Client: The target is a protease complex subunit PrcB family protein from Spartinivicinus: MRKLFINTFAAISLLSANVTMADYSLADPISEPLPYSVIDQGVYSVEESKKLEVITDQGTLAARYYAENPSGGTGLPIIDFNEYLVLGIYMGTQPSGGFMIEVADVREKENKVIATVNSIEPGKRCAVITSLTSPYQLVQVKIPHAPMQVVFKETNQVMECE

The starting antibody Fv, with each chain numbered sequentially, is: VH: QVQLQESGPGLVKPSETLSLTCSVSGASINRFEWIWIRQPAGKGLEWIGRFVPGERTFYNPSLRSRVTMSVDTSKNQFSLKLTSVTAADTAVYYCARIGELPGRPDDLSYWGQGTLVTVSS VL: DIQMTQSPATLSASVGDRVSITCRASQSYSHLVAWYQQKPGKAPKLLIYKSSDLQSGVPSRFSGSGSGSEFTLTISSLQPDDFAIYYCQQFRIRSITFGQGTKVEIK

Modelled complex:
């Protein structure tokens, strides 16, 4: 029934036509979402430089995880890198609290993983902790096959308060 | 105006626990980072621990097994305990706060006067 | 661990001299340096923050410079009140690093 509405919809020029025209305005028309989940995150990473990396083996993942969690954390699961990869995203040192970094979206397009990374900074009215921070995430991504090339897209957002 | 004052016993016996309290006036303990630092006579500065109330605490790895820090928000105070002390723990102990203003987290602008703790039998 | 190596350990100078103290980090990062003055029996006093910014109430003869891994505190014309021990310091995310100190003494 979507096909019939689209095919016959020279007439949905009403309210829905404006939304429909915006919807097809050439944002990524052929891509497939990939499942992903956060393995670990925090705001006090030992990695003090901005870094975006792809981790494809358990040894490297363990090195990163236990550098962040020297007392063991909740434990790192064994990951099958034939079915998954891990993204390590590090914002680097920031002047206060209120900064965050996150994987916002992960898609497959043209046999590549497209990972959108969003950096969030506090607006000038935000009450923030006077402490150096270093936000990070480790994110597990389900991939259809290994290896896959990863392309990072970066976005920036200012969090407004009040 | 922000003021910090260390208090506690000036003499501690070997193998016992050193306990100090920092009383804070002129600012709430919330939303700031607080630090304990010590200085043996004629020597350099050594950080002991740093914390943000309700967020996190980090200790100097050389002291990690013997040190704990705590906060009492109702009294606007934070405290240091160092267990199993030896003569090597004899020092002037300072409490301090990071930053003069919110958003300047990379300096120690407020210090207590310091309190000498001697470890002796 | 990041280490801050401060030099010289002792600096002998006369009133009116221009003196410089160097602090070198073992690794280059975006972190900035603070400088402190300490007199006998007193807590350290902040002089310079963000490597080059003068703290309120500190005389303009004090200045800071440097970036990356090397930082310098300069006193343009040494005064009697400036004979003290000077420390550089850097915050790391999970630790604090102090230089070993430089004693500035009268020649």
């Amino acid at each position: 029934m979507r096909k019939l509405f689209i095919n016959t919809f020279a007439a949905i020029s009403l309210l829905s036509a404006n939304v429909t025209m915006a919807d097809y305005s050439l944002a990524d028309p052929i891509s497939e979402p990939l499942p992903y989940s956060v393995i670990d995150q925090g705001v006090y990473s030992v990695e003090e430089s901005k870094k975006l990396e792809v981790i494809t083996d358990q040894g490297t993942l363990a090195a990163r995880y236990y550098a962040e969690n020297p007392s063991g954390g909740t434990g790192l699961p064994i990951i099958d890198f034939n079915e998954y990869l891990v993204l390590g995203i590090y914002m680097g040192t920031q002047p206060s609290g209120g900064f965050m970094i996150e994987v916002a979206d992960v898609r497959e397009k043209e046999n590549k993983v497209i990972a959108t990374v969003n950096s969030i900074e506090p607006g000038k009215r935000c009450a923030v902790i006077t402490s150096l921070t270093s936000p990070y995430q480790l994110v597990q991504v389900k991939i259809p096959h290994a290896p896959m090339q990863v392309v990072f897209k970066e976005t920036n957002q200012v969090m407004e308060c009040e | 105006q922000v003021q910090l004052q260390e208090s506690g016993p000036g003499l501690v016996k070997p193998s016992e626990t050193l306990s100090l309290t920092c009383s804070v006036s002129g600012a709430s303990i919330n939303r700031f980072e607080w630090i304990w630092i010590r200085q043996p006579a004629g020597k350099g500065l050594e950080w002991i621990g740093r914390f943000v109330p309700g967020e996190r605490t980090f200790y100097n790895p050389s002291l990690r097994s013997r040190v704990t820090m705590s906060v009492d928000t109702s009294k606007n105070q934070f405290s240091l305990k160092l267990t199993s002390v030896t003569a090597a723990d004899t020092a002037v102990y300072y409490c301090a706060r990071i930053g003069e203003l919110p958003g300047r987290p990379d300096d120690l602008s407020y210090w207590g006067q310091g309190t000498l703790v001697t470890v002796s039998s | 661990d990041i280490q801050m190596t401060q030099s010289p350990a002792t600096l002998s100078a006369s009133v009116g001299d221009r003196v410089s103290i160097t602090c070198r980090a073992s690794q280059s990062y975006s972190h900035l340096v603070a400088w402190y003055q300490q007199k006998p029996g007193k807590a350290p006093k902040l002089l310079i923050y963000k490597s080059s910014d003068l703290q309120s109430g500190v005389p303009s003869r004090f200045s800071g410079s440097g970036s990356g891994s090397e930082f310098t505190l300069t006193i343009s014309s040494l005064q009697p009140d400036d004979f003290a021990i000077y420390y550089c310091q850097q915050f790391r995310i999970r630790s604090i690093t102090f230089g070993q100190g430089t004693k500035v003494e009268i020649k």

Consultant: Every structure, and every verdict on whether binding rises, falls or holds, is computed rather than measured.

Client: VL Phe91 only grazes target Leu132. Is changing phenylalanine 91 to leucine deleterious to binding?

Consultant: No, it is predicted to be advantageous, and this becomes the best design so far. Leu91 packs against target Leu132, perhaps because a branched side chain fits there better than a flat ring.

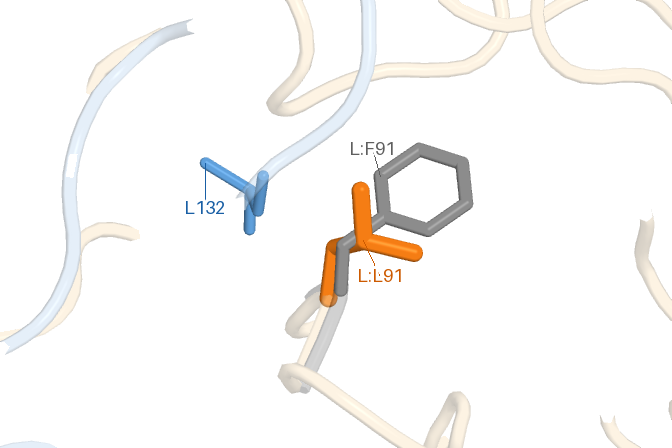
VL phenylalanine 91 (gray) to leucine (orange), with target Leu132 (blue). Dashes in these pictures mark polar contacts in a single prediction; the description keeps to bonds found in a majority of the models.

Client: VL Ile93 nestles among target Tyr44, Glu48, Leu132, Thr133 and Ser134. Is binding impaired by isoleucine 93 to methionine?

Consultant: Yes, predicted binding is severely impaired. No reliable binding arrangement emerges, possibly because the site needs a more compact, less flexible side chain.

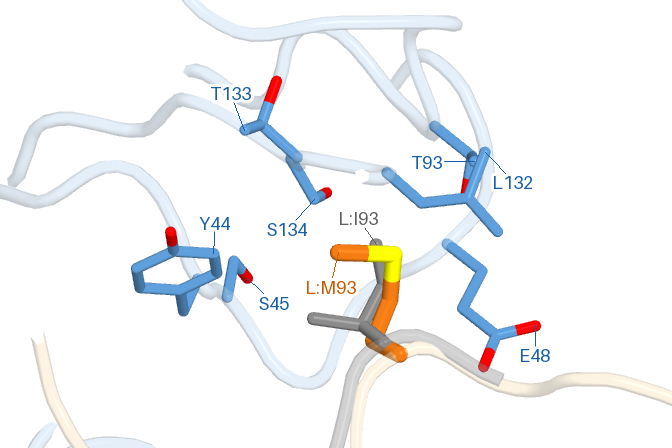
VL isoleucine 93 to methionine, with target Tyr44, Glu48 and Leu132.

Client: At that same site, does VL isoleucine 93 to histidine give better affinity than the best design so far?

Consultant: No, far poorer predicted affinity. The complex is again uncertain; a polar ring probably cannot reproduce isoleucine's hydrophobic fit.

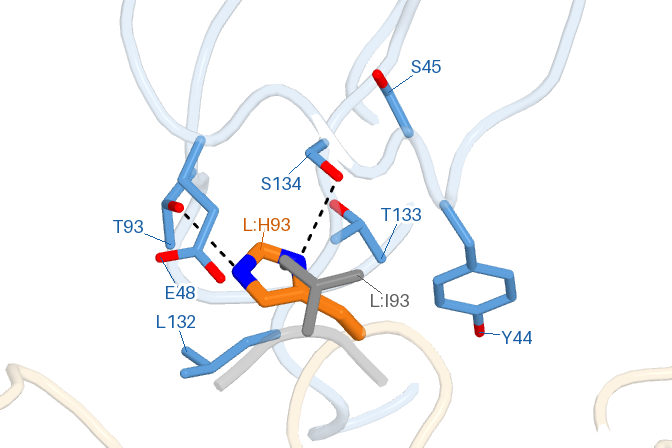
VL isoleucine 93 to histidine, with target Tyr44, Glu48 and Leu132.

Client: VL Arg92 lies against target Glu48 and forms a salt bridge with it. How does arginine 92 to aspartate compare?

Consultant: It probably underperforms the best design so far by a wide margin. The antibody cannot be placed confidently, plausibly because attraction to target Glu48 turns into repulsion.

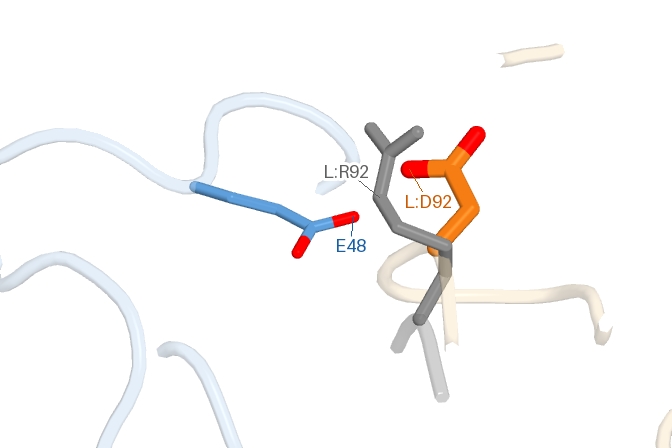
VL arginine 92 to aspartate, overlaid on the earlier pose, with target Glu48.

Client: Is VL arginine 92 to tyrosine, beside the same glutamate, deleterious?

Consultant: Yes, it is predicted to be highly deleterious. No dependable pose emerges with this neutral residue either, suggesting that the positive charge matters.

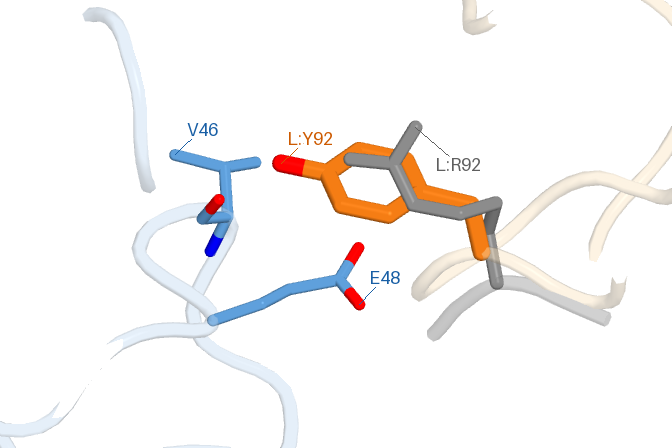
VL arginine 92 to tyrosine, overlaid on the earlier pose, with target Val46 and Glu48.

Client: VH Phe32 rests on target Thr130. Is binding impaired by phenylalanine 32 to tyrosine?

Consultant: Not at all; predicted binding is enhanced, and the substitution is kept. Tyr32 retains that contact, while VH Glu55 gains a hydrogen bond to target Tyr44 and VL Arg94 gains packing against target Glu68. The benefit may come from the wider interface settling.

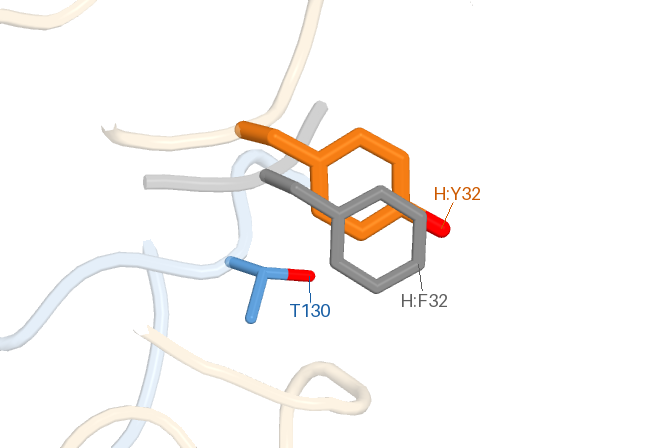
VH phenylalanine 32 to tyrosine, with target Thr130.

Client: VL Arg94 hydrogen-bonds to the target backbone at Tyr44 and Glu68, touches Val46 and Glu68, and forms a salt bridge with the latter. Does arginine 94 to serine improve affinity?

Consultant: No, predicted affinity is far poorer. The binding mode becomes uncertain; short, uncharged serine presumably cannot sustain that network.

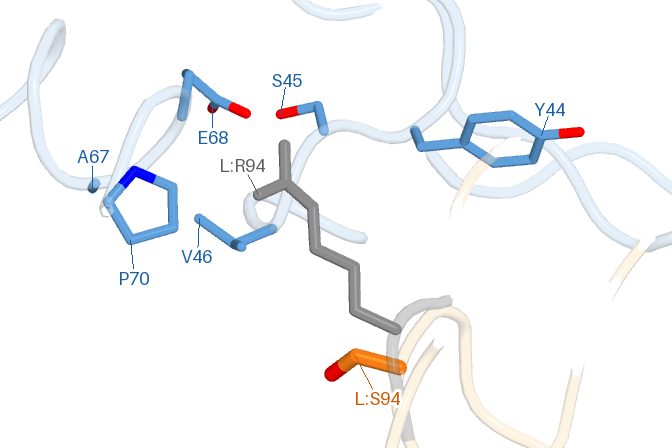
VL arginine 94 to serine, with target Tyr44, Val46 and Glu68.

Client: VH Glu100 just brushes target Thr130. Evaluate glutamate 100 to asparagine.

Consultant: It probably underperforms the best design so far. Asn100 is equally peripheral, and VL Ile93 gains contact with target Thr93, so the contacts do not explain the decline.

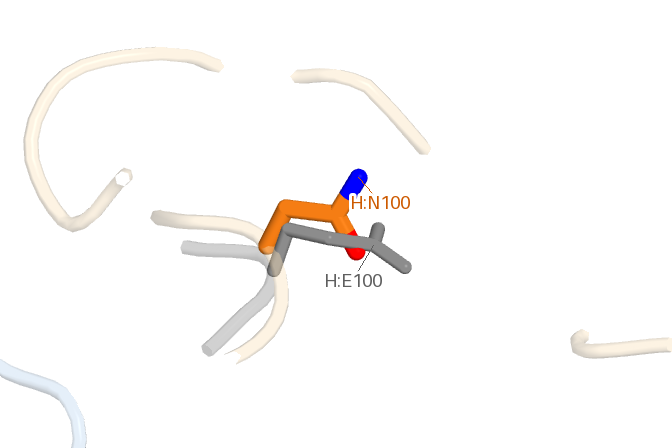
VH glutamate 100 to asparagine, with no target residue close enough to draw.

Client: VL His31 hydrogen-bonds to target Glu48 and leans on both it and target Thr93. Is histidine 31 to asparagine deleterious?

Consultant: Yes, strongly so in the predictions. Asn31 makes no steady contact, perhaps for lack of reach. VH Arg56 also leaves target Tyr44 and Ser131 for the Glu68 backbone. New packing, of VH Glu33 on target Ser131 and VL Leu32 on target Leu132, apparently cannot compensate.

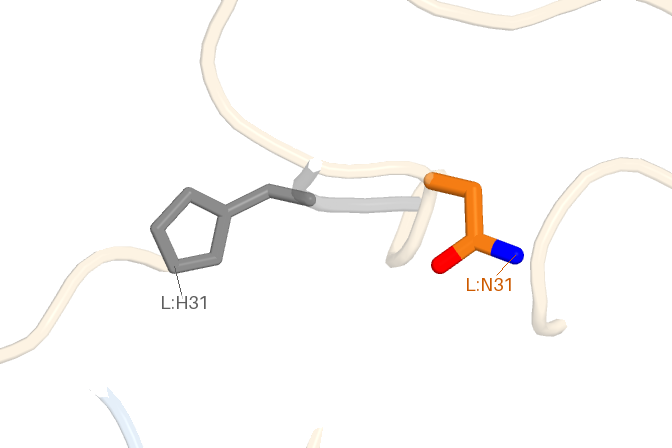
VL histidine 31 to asparagine, with the old binder overlaid on the new pose and no target residue close enough to draw.

Client: VH Glu55 packs against target Tyr44 and hydrogen-bonds to it. Is binding impaired by glutamate 55 to aspartate?

Consultant: Yes, modelled binding is impaired. Asp55 bonds to the backbone of target Val43, and the pose shifts. VH Glu33 and Arg50 now bond to target Tyr44, but VH Val52 loses target Ile129, and VH Arg56 loses target Tyr44 and Ser131. The shorter acid may pull the loop out of position.

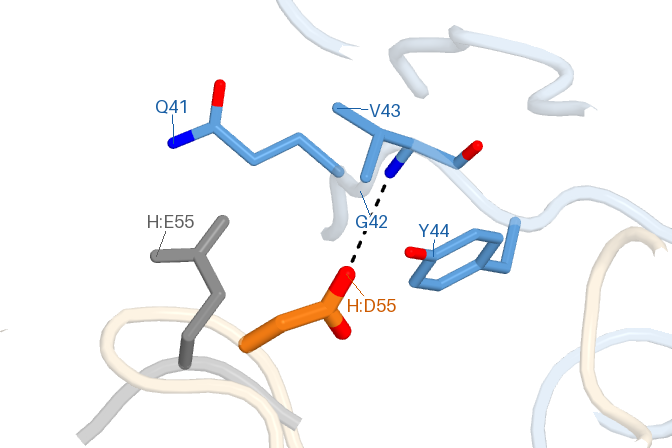
VH glutamate 55 to aspartate, with the old binder overlaid on the new pose beside target Val43 and Tyr44.

Client: VH Arg31 shares a backbone-to-backbone hydrogen bond with target Thr130. Does arginine 31 to glycine give better affinity?

Consultant: Yes, better predicted affinity, making this variant the best design so far. The bond needs no side chain and survives. Unchanged contacts leave the gain unexplained, though glycine may ease backbone strain.

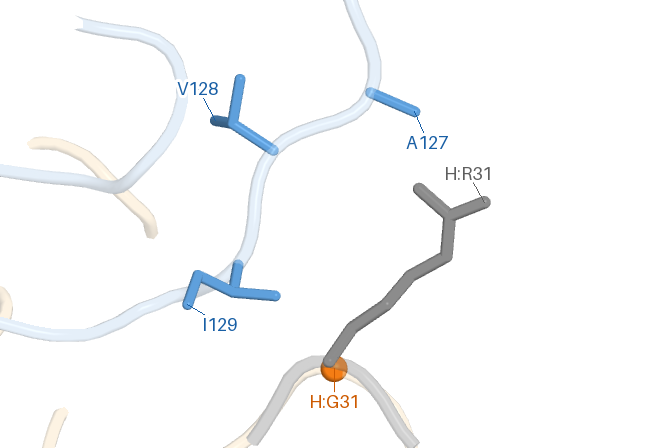
VH arginine 31 to glycine, with target Ala127, Val128 and Ile129.

Client: VH Pro102 sits against target Val128. Evaluate proline 102 to glutamine.

Consultant: It probably falls short of the best design so far. Gln102 keeps that contact and VH Glu33 gains a hydrogen bond to target Ser131, but VH Tyr32 loses target Thr130. Proline's rigidity may help organize the neighboring loops.

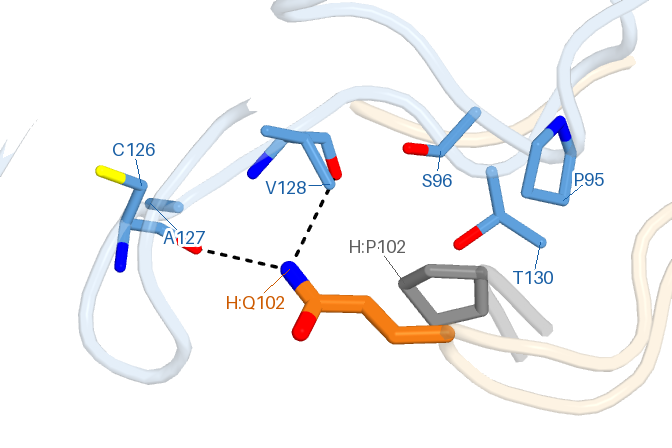
VH proline 102 to glutamine, with target Pro95, Val128 and Thr130.

Client: VH Arg56 lies against target Tyr44 and hydrogen-bonds to target Ser131. Is arginine 56 to tryptophan deleterious?

Consultant: Yes, the predicted loss is large. No trustworthy pose emerges; the bulky ring probably cannot mimic arginine's flexible reach and polar tip.

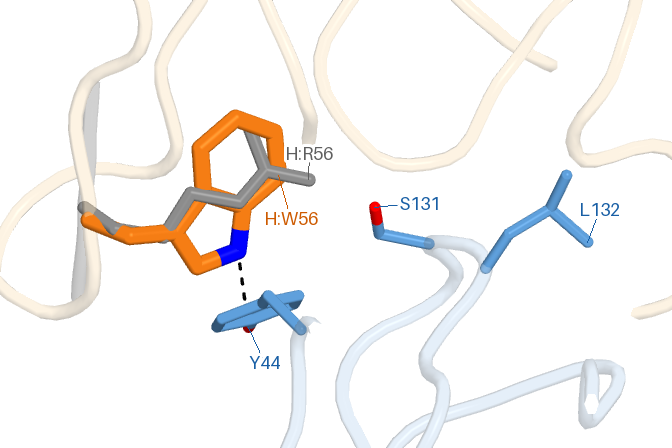
VH arginine 56 to tryptophan, with target Tyr44, Ser131 and Leu132.

Client: VL Ile93 now contacts target Tyr44, Glu48, Thr93 and Leu132 through Ser134, with a backbone hydrogen bond to Glu48. Is binding impaired by isoleucine 93 to alanine?

Consultant: Yes, it is expected to be greatly impaired. The complex becomes uncertain, likely because a methyl group leaves much of the site empty.

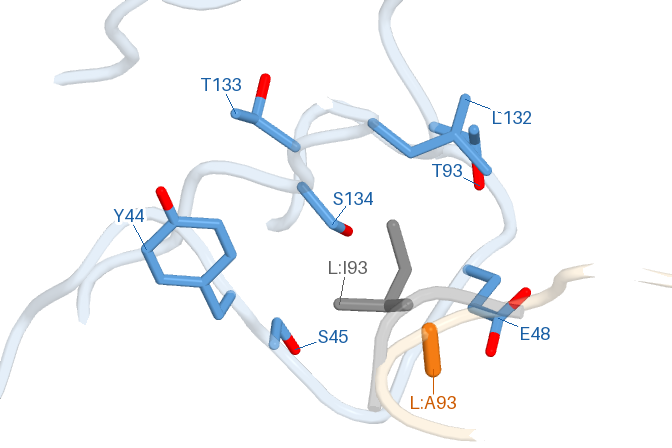
VL isoleucine 93 to alanine, overlaid on the earlier pose, with target Tyr44, Glu48 and Leu132.

Client: Back beside target Tyr44 and Ser131, does VH arginine 56 to tyrosine improve affinity?

Consultant: No, computed affinity is far poorer. Tyr56 touches both but lacks the hydrogen bond. VH Gly31 and Tyr32 also lose target Thr130, and VH Val52 loses target Ile129, suggesting that arginine helps hold VH in place.

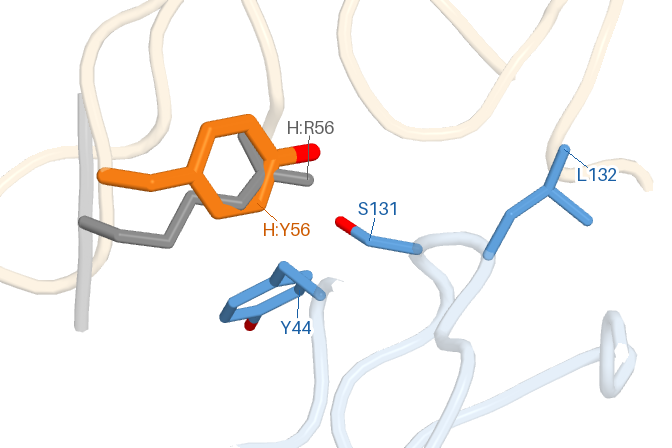
VH arginine 56 to tyrosine, with target Tyr44, Ser131 and Leu132.

Client: Which design is best overall?

Consultant: It combines VL phenylalanine 91 to leucine, VH phenylalanine 32 to tyrosine and VH arginine 31 to glycine. Its interface is confidently modelled, and its predicted binding is far better than at the start: VH: QVQLQESGPGLVKPSETLSLTCSVSGASINGYEWIWIRQPAGKGLEWIGRFVPGERTFYNPSLRSRVTMSVDTSKNQFSLKLTSVTAADTAVYYCARIGELPGRPDDLSYWGQGTLVTVSS VL: DIQMTQSPATLSASVGDRVSITCRASQSYSHLVAWYQQKPGKAPKLLIYKSSDLQSGVPSRFSGSGSGSEFTLTISSLQPDDFAIYYCQQLRIRSITFGQGTKVEIK

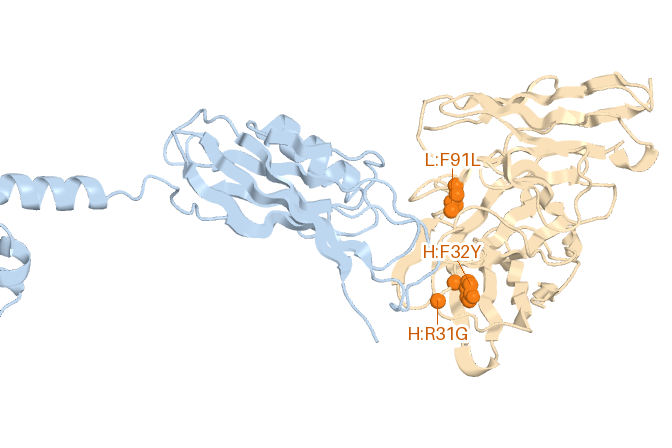
The final complex, with the target pale blue, the binder pale orange and the changed side chains as orange spheres.

Client: What does this target want from a binder?

Consultant: On VL, the predictions favor Arg92 and Arg94 as positive partners for target Glu48 and Glu68, with branched, hydrophobic Ile93 between them. They also favor His31 hydrogen-bonding to target Glu48 and Thr93, and aliphatic Leu91 against target Leu132.

On VH, they favor long, polar Glu55 and Arg56 at target Tyr44, with the arginine also bonding to target Ser131. Gly31 and Tyr32 suit target Thr130, and rigid Pro102 suits target Val128. VH Val52, Phe58 and Pro105 add packing, though no variant tests them.

The predictions argue against methionine, histidine or alanine at VL 93, removing the positive charge at VL 92 or 94, aromatics at VH 56, glutamine at VH 102, and shorter side chains at VL 31, VH 55 or VH 100. They favor preserving the central anchors and refining the lighter contacts around them.